# Building a Better Nanobody Interface on a MORN Repeat Protein

The target is a MORN repeat variant from the bacterium *Methylomagnum ishizawai*; the sequence used may be one domain of a larger protein. MORN repeats are short motifs that form β-hairpins, so much of the surface is built from strands.

Target sequence: MRKKLANITMLLGLMLALPVRAEIWVCDYDGSWSTFGSNNKGKFTWNVFWKSKAGAGWEINGEYTDRYGRSLLDGNCNDHTCKLTQVYHSGELNGKQYFWKGNYTDETIGNAKTVNRFEGTWGATPSAGDGLWRAVATCVRK

The site lies mostly on strands. V26, C27, T138 and V140 offer a largely nonpolar patch, with V48 and F49 as further hydrophobic ground. Around them sit acidic residues (D28, D30, E63), basic ones (R67, R70, K113, K142) and the polar N47.

The binder is a nanobody, a single antibody domain that makes contact through three loops (CDR1, CDR2, CDR3) and part of its framework. Residues are numbered sequentially along each chain, not by an antibody scheme.

Starting binder sequence: DVQLQASGGGSVQAGGSLRLSCVASQNVSDLALVGWYRQVPGSQRERVALILGDVIKYAGSVEGRFTISRDNAKNSIYLQMNNLKPEDSAVYYCRAMLESSYWGQGTQVTVSS

In the starting model, L52 of CDR2 packs against V26, T138 and V140, while M97 of CDR3 covers N47, V48 and F49. Charged pairs surround them: binder R47 and K57 with target acids, D54 with K113, and R95 with E63.

All structures and all effects on binding described here come from computer prediction, not from laboratory measurement. Each step mutates the running best, and a mutation is carried forward only if the prediction improves.

## Step 1: R95H

R95 sits in CDR3, where it hydrogen-bonds to and packs on target N47 and forms a salt bridge with E63. The mutation puts histidine there.

Predicted affinity is lower, so the running best keeps R95. The model gives no reliable placement for H95, so its contacts can't be read. A likely reason is charge: histidine is mostly neutral near physiological pH and would be a weaker partner for E63.

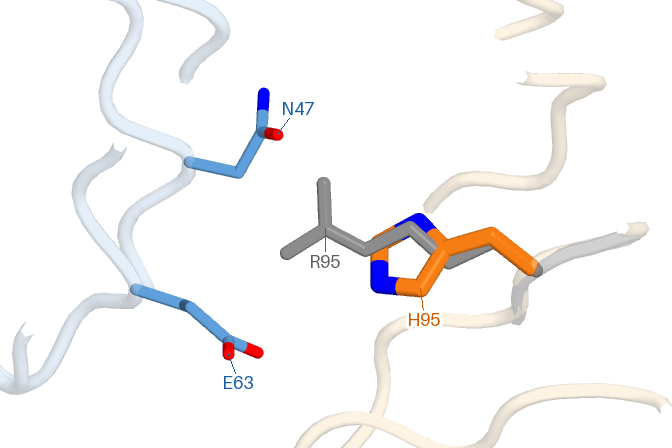
R95H in close-up, laid onto the earlier design's pose, with the old side chain gray, the new one orange, and target residues N47 and E63 blue. The close-ups each come from a single predicted structure, whose polar contacts are dashed; only those that persist from model to model count as bonds in the text.

## Step 2: V55I/L98M/S100I

V55, in CDR2, packs on target K113. L98 and S100, both in CDR3, make only marginal contact with F49. All three mutations keep or add hydrophobic bulk.

Computed binding is essentially unchanged, and the running best stays as it is. The new side chains aren't placed with confidence, so the contacts don't explain the result. Nor can the step show whether the mutations are individually neutral or offset one another.

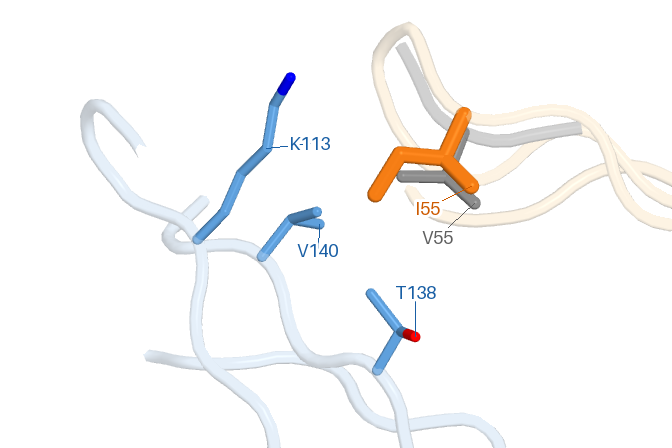
V55I in close-up, with target residues K113, T138 and V140.

## Step 3: L50R

L50 is a CDR2 residue packed against D28 of the target, a nonpolar side chain beside an acidic one. The mutation replaces it with arginine.

The variant is expected to be a stronger binder, and it becomes the running best. R50 still packs on D28 and now forms a salt bridge with it. Elsewhere, the model loses the hydrogen bond from binder Y37 to N47 and the salt bridge from K57 to D28. The probable gain is charge complementarity, with a positive side chain meeting a negative one.

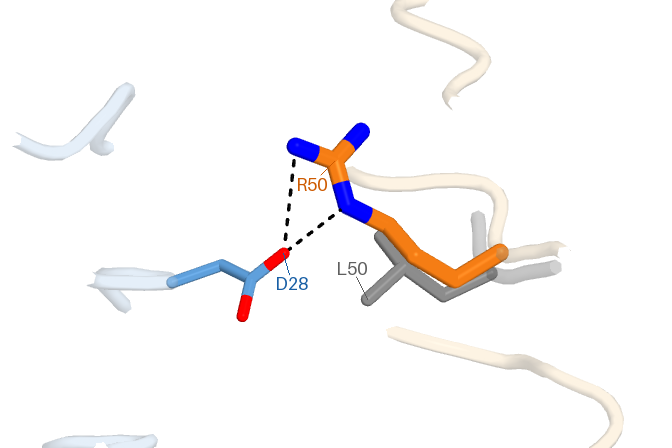
L50R in close-up, with target residue D28.

## Step 4: L52Q/D54K/E99Q

L52 packs on V26, T138 and V140. D54, also in CDR2, makes a salt bridge with K113. E99, in CDR3, lies at the edge of F49, K51 and K142. Here L52 becomes glutamine, D54 lysine and E99 glutamine.

This combination is strongly disfavored by the calculation, and L52, D54 and E99 all stay. No dependable pose emerges for the new residues. D54K would set like charge against K113, which may contribute, but with three mutations made together the blame can't be divided.

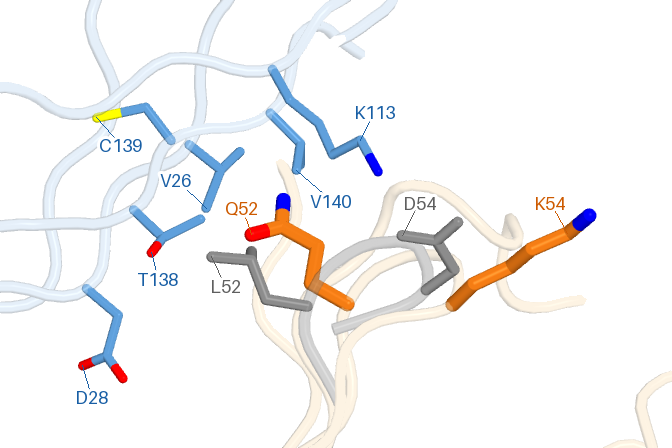
L52Q and D54K in close-up, laid onto the earlier design's pose, with target residues V26, D28, K113, T138, C139 and V140.

## Step 5: L52M

This step changes position 52 alone. L52 rests on the V26, T138 and V140 patch, and methionine takes its place.

Predicted affinity falls, and the running best retains L52. The position of M52 is uncertain, so no contact accounts for the drop directly. Since methionine is also hydrophobic, the result suggests that the shape of the side chain matters here, not just its nonpolar character.

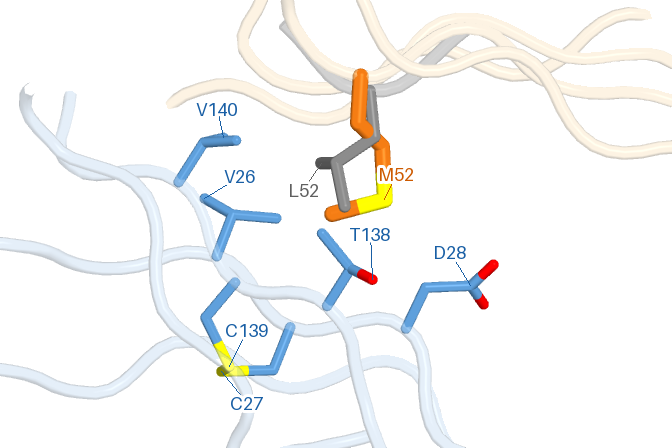
L52M in close-up, with target residues V26, C27, D28, T138, C139 and V140.

## Step 6: L52P

The same leucine, with the same nonpolar neighbors on the target, is now replaced by proline.

Computed binding goes down sharply, and L52 remains. Again the model offers no trustworthy pose. Proline is nonpolar but smaller than leucine, and its ring restricts the backbone; either could upset the packing.

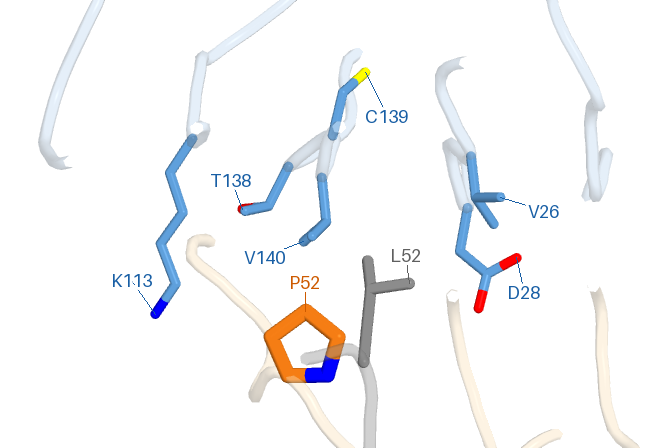
L52P in close-up, with target residues V26, D28, K113, T138, C139 and V140.

## Step 7: L52S

Serine is next at position 52, in place of the leucine that covers V26, T138 and V140.

The variant is expected to be a much weaker binder, and the running best is unchanged. S52 has no confidently modelled contacts. Serine is small and polar, so it probably can't fill the space against this patch as leucine does.

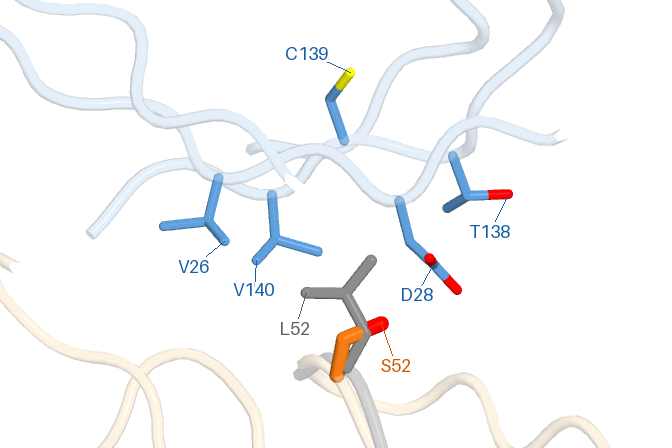
L52S in close-up, laid onto the earlier design's pose, with target residues V26, D28, T138, C139 and V140.

## Step 8: M97Y

M97 is in CDR3. In the current model it packs on target V26, N47 and F49. The mutation swaps this flexible side chain for an aromatic one with a hydroxyl group.

Predicted affinity rises, and M97Y joins the running best. Y97 keeps the packing on V26, N47 and F49, extends it to E63, and hydrogen-bonds to the backbone of N47. Nearby, V55 now packs on T138 and the backbone of S101 hydrogen-bonds to E63, while Q44 loses its packing on G69 and R95 its packing on N47. The broad aromatic ring is the likeliest source of the gain.

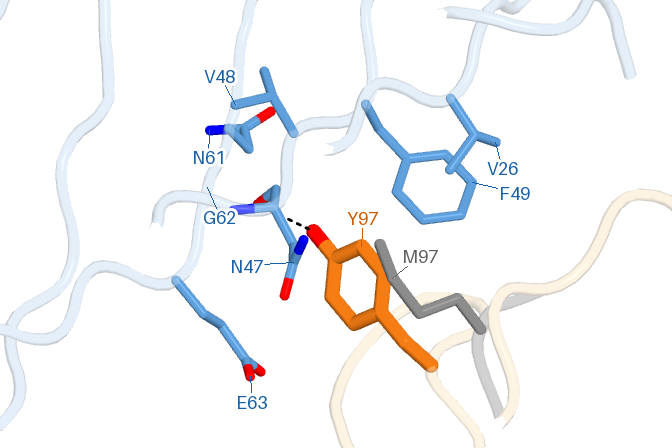
M97Y in close-up, with target residues V26, N47, V48, F49, N61, G62 and E63.

## Step 9: L31Y/L52I/Y97F

L31, in CDR1, packs on target K142. L52 now packs on V26 and V140. Y97 packs on V26, N47, F49 and E63 and holds its hydrogen bond to the N47 backbone. The mutations are tyrosine at 31, isoleucine at 52 and phenylalanine at 97.

Predicted affinity is much higher, and all three mutations enter the running best. I52 reaches V26, C27, D28, T138 and V140. F97 gives up the hydrogen bond and the F49 contact but packs on V26, N47, V48 and E63. Y31 has no steady contact with the target. Around them, R50 adds a salt bridge with D30, K57 shifts its salt bridge from D30 to D28, E99 packs on F49, and V55 loses T138. The wider nonpolar packing at I52 is a plausible cause, but the mutations were not separated, so none can claim the credit.

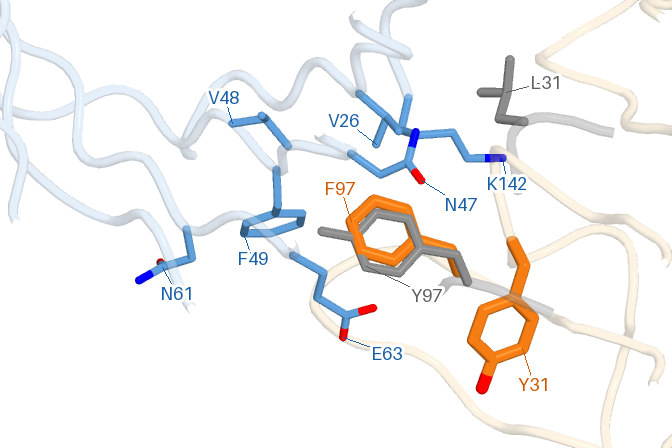
Y97F and L31Y in close-up, with target residues V26, N47, V48, F49, N61, E63 and K142.

## Step 10: F97H

F97 of CDR3 packs on V26, N47, V48 and E63. Histidine replaces it, keeping a ring but making it smaller and more polar.

The mutation is heavily disfavored by the calculation, so F97 stays. H97 can't be placed with confidence. The likely problem is polarity, as a histidine ring is less at home beside V26 and V48.

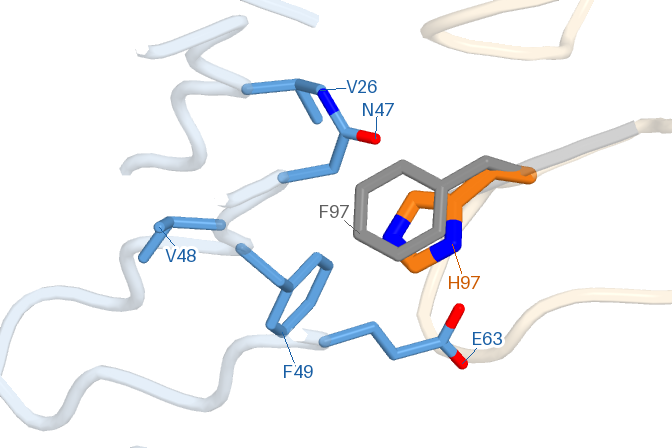
F97H in close-up, laid onto the earlier design's pose, with target residues V26, N47, V48, F49 and E63.

## Step 11: E99G

E99, in CDR3, packs on target F49. Glycine removes its side chain altogether.

Predicted affinity is lower, and the running best keeps E99. G99 only grazes F49 and E63, and Q44 no longer packs on R67. With no side chain, glycine has little to lay against F49, which probably explains the loss.

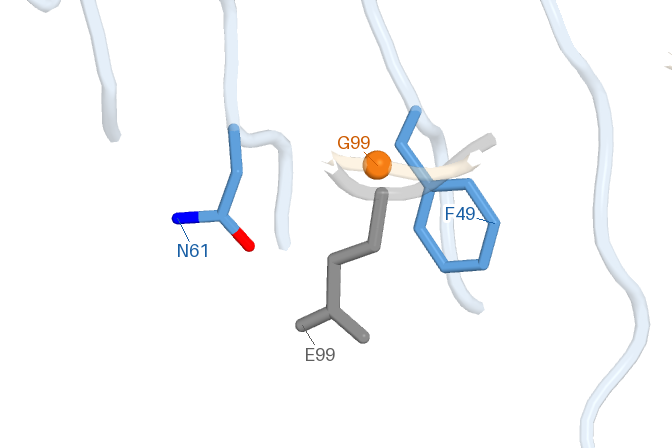
E99G in close-up, with target residues F49 and N61.

## Step 12: R95K

R95 hydrogen-bonds to N47 and forms a salt bridge with E63. Lysine keeps the positive charge but carries it on a different end group.

The variant is expected to be a weaker binder, and R95 is retained. K95 keeps the hydrogen bond to N47 but loses the salt bridge. Q44 gains a hydrogen bond to the backbone of R67, while L33 and R50 stop packing on D28. The missing salt bridge is the simplest explanation, and it suggests that positive charge alone is not enough here.

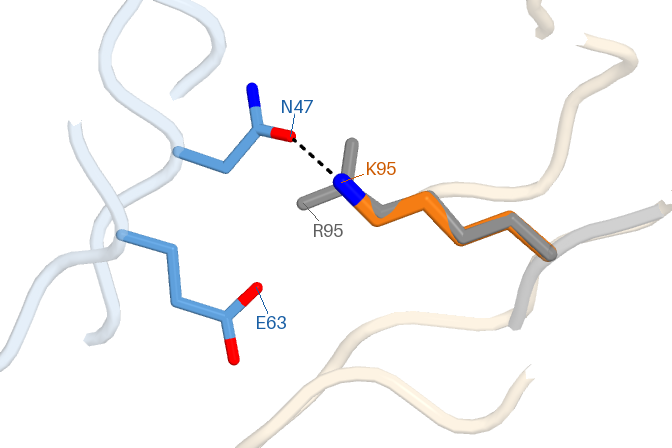
R95K in close-up, with target residues N47 and E63.

## Step 13: I52L/R95G/E99S

I52 packs on V26, C27, D28, T138 and V140. R95 contacts N47 and E63, and E99 packs on F49. The mutations are leucine at 52, glycine at 95 and serine at 99.

Computed binding drops steeply, and the running best is untouched. The model finds no firm pose for the replacements. R95G removes a charged side chain that faces E63, a likely contributor, but the combination can't show how much each mutation costs.

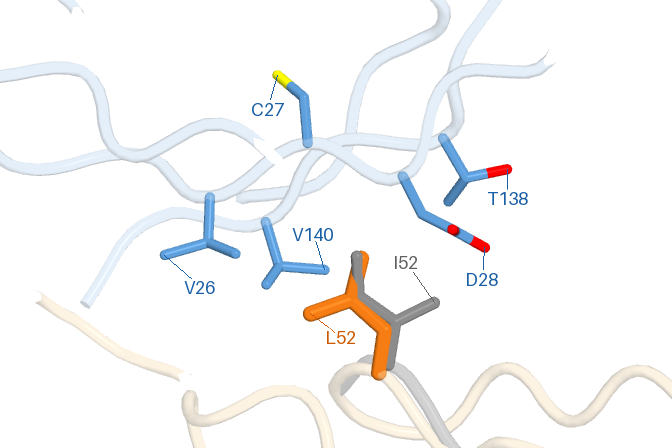
I52L in close-up, laid onto the earlier design's pose, with target residues V26, C27, D28, T138 and V140.

## Step 14: E99D

E99 and its packing on F49 are tested once more, this time with aspartate, which is shorter but has the same charge.

Predicted affinity barely moves, and the running best keeps E99. D99 still packs on F49, in line with the similar result. The model also loses Q44's packing on R67 and K57's salt bridge with D28, and the contacts don't explain why those losses carry no visible cost.

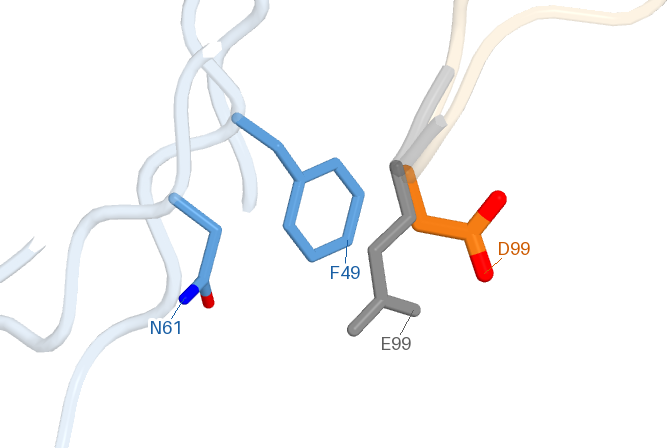
E99D in close-up, with target residues F49 and N61.

## Step 15: R50Y/K57N/F97M

R50 packs on D28 and forms salt bridges with D28 and D30. K57, also in CDR2, has a salt bridge with D28 and a hydrogen bond to T138. F97 packs on V26, N47, V48 and E63. They become tyrosine, asparagine and methionine.

The variant is expected to be a far weaker binder, and none of its mutations is kept. Its new side chains have no reliable pose. Two positive charges facing D28 disappear at once, which probably hurts, though F97M may share the blame.

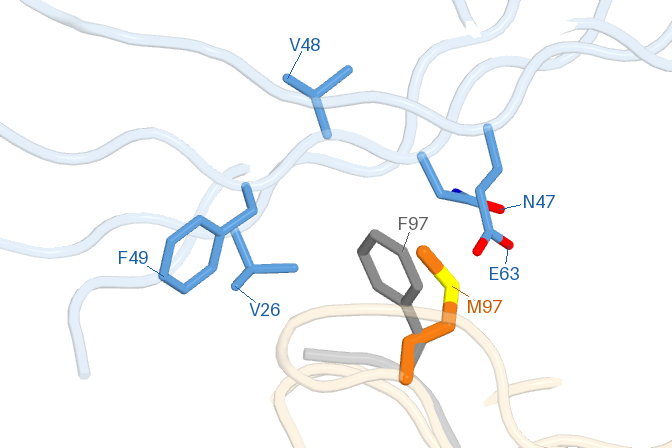
F97M in close-up, laid onto the earlier design's pose, with target residues V26, N47, V48, F49 and E63.

## The final design

The overall best is the running best from step 9. It differs from the start by L31Y, L50R, L52I and M97F, the last reached by way of tyrosine, and its predicted affinity is much higher than that of the starting design.

Final binder sequence: DVQLQASGGGSVQAGGSLRLSCVASQNVSDYALVGWYRQVPGSQRERVARIIGDVIKYAGSVEGRFTISRDNAKNSIYLQMNNLKPEDSAVYYCRAFLESSYWGQGTQVTVSS

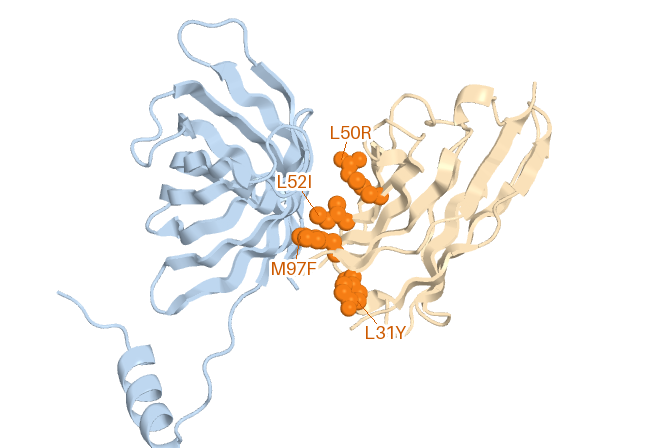
The whole final complex, with the target pale blue, the binder pale orange, and the side chains that differ from the start shown as orange spheres.

## What this target wants from a binder

The predictions favor a hydrophobic core framed by well-matched charges. At position 52, the V26, T138 and V140 patch calls for a nonpolar side chain of the right shape. Isoleucine belongs to the best design, although it arrived with other mutations. Methionine, proline and serine each lower the prediction when tested alone, so hydrophobicity by itself isn't sufficient.

Position 97 favors a large aromatic side chain near V26 and N47. Tyrosine improves on methionine, and phenylalanine is part of the best combination, but histidine is a poor substitute.

Position 50 favors arginine, facing D28 and D30. Position 95 also favors arginine, facing N47 and E63, and neither histidine nor lysine replaces it well. Keeping K57 near D28 and D54 near K113 looks sensible, but those positions were changed only in combinations. At position 99, glutamate and aspartate look interchangeable, while glycine is worse.

What to avoid, on these predictions, is polar or poorly fitting side chains against the nonpolar patch, the loss of positive charge facing D28 and E63, and, more tentatively, positive charge placed beside K113.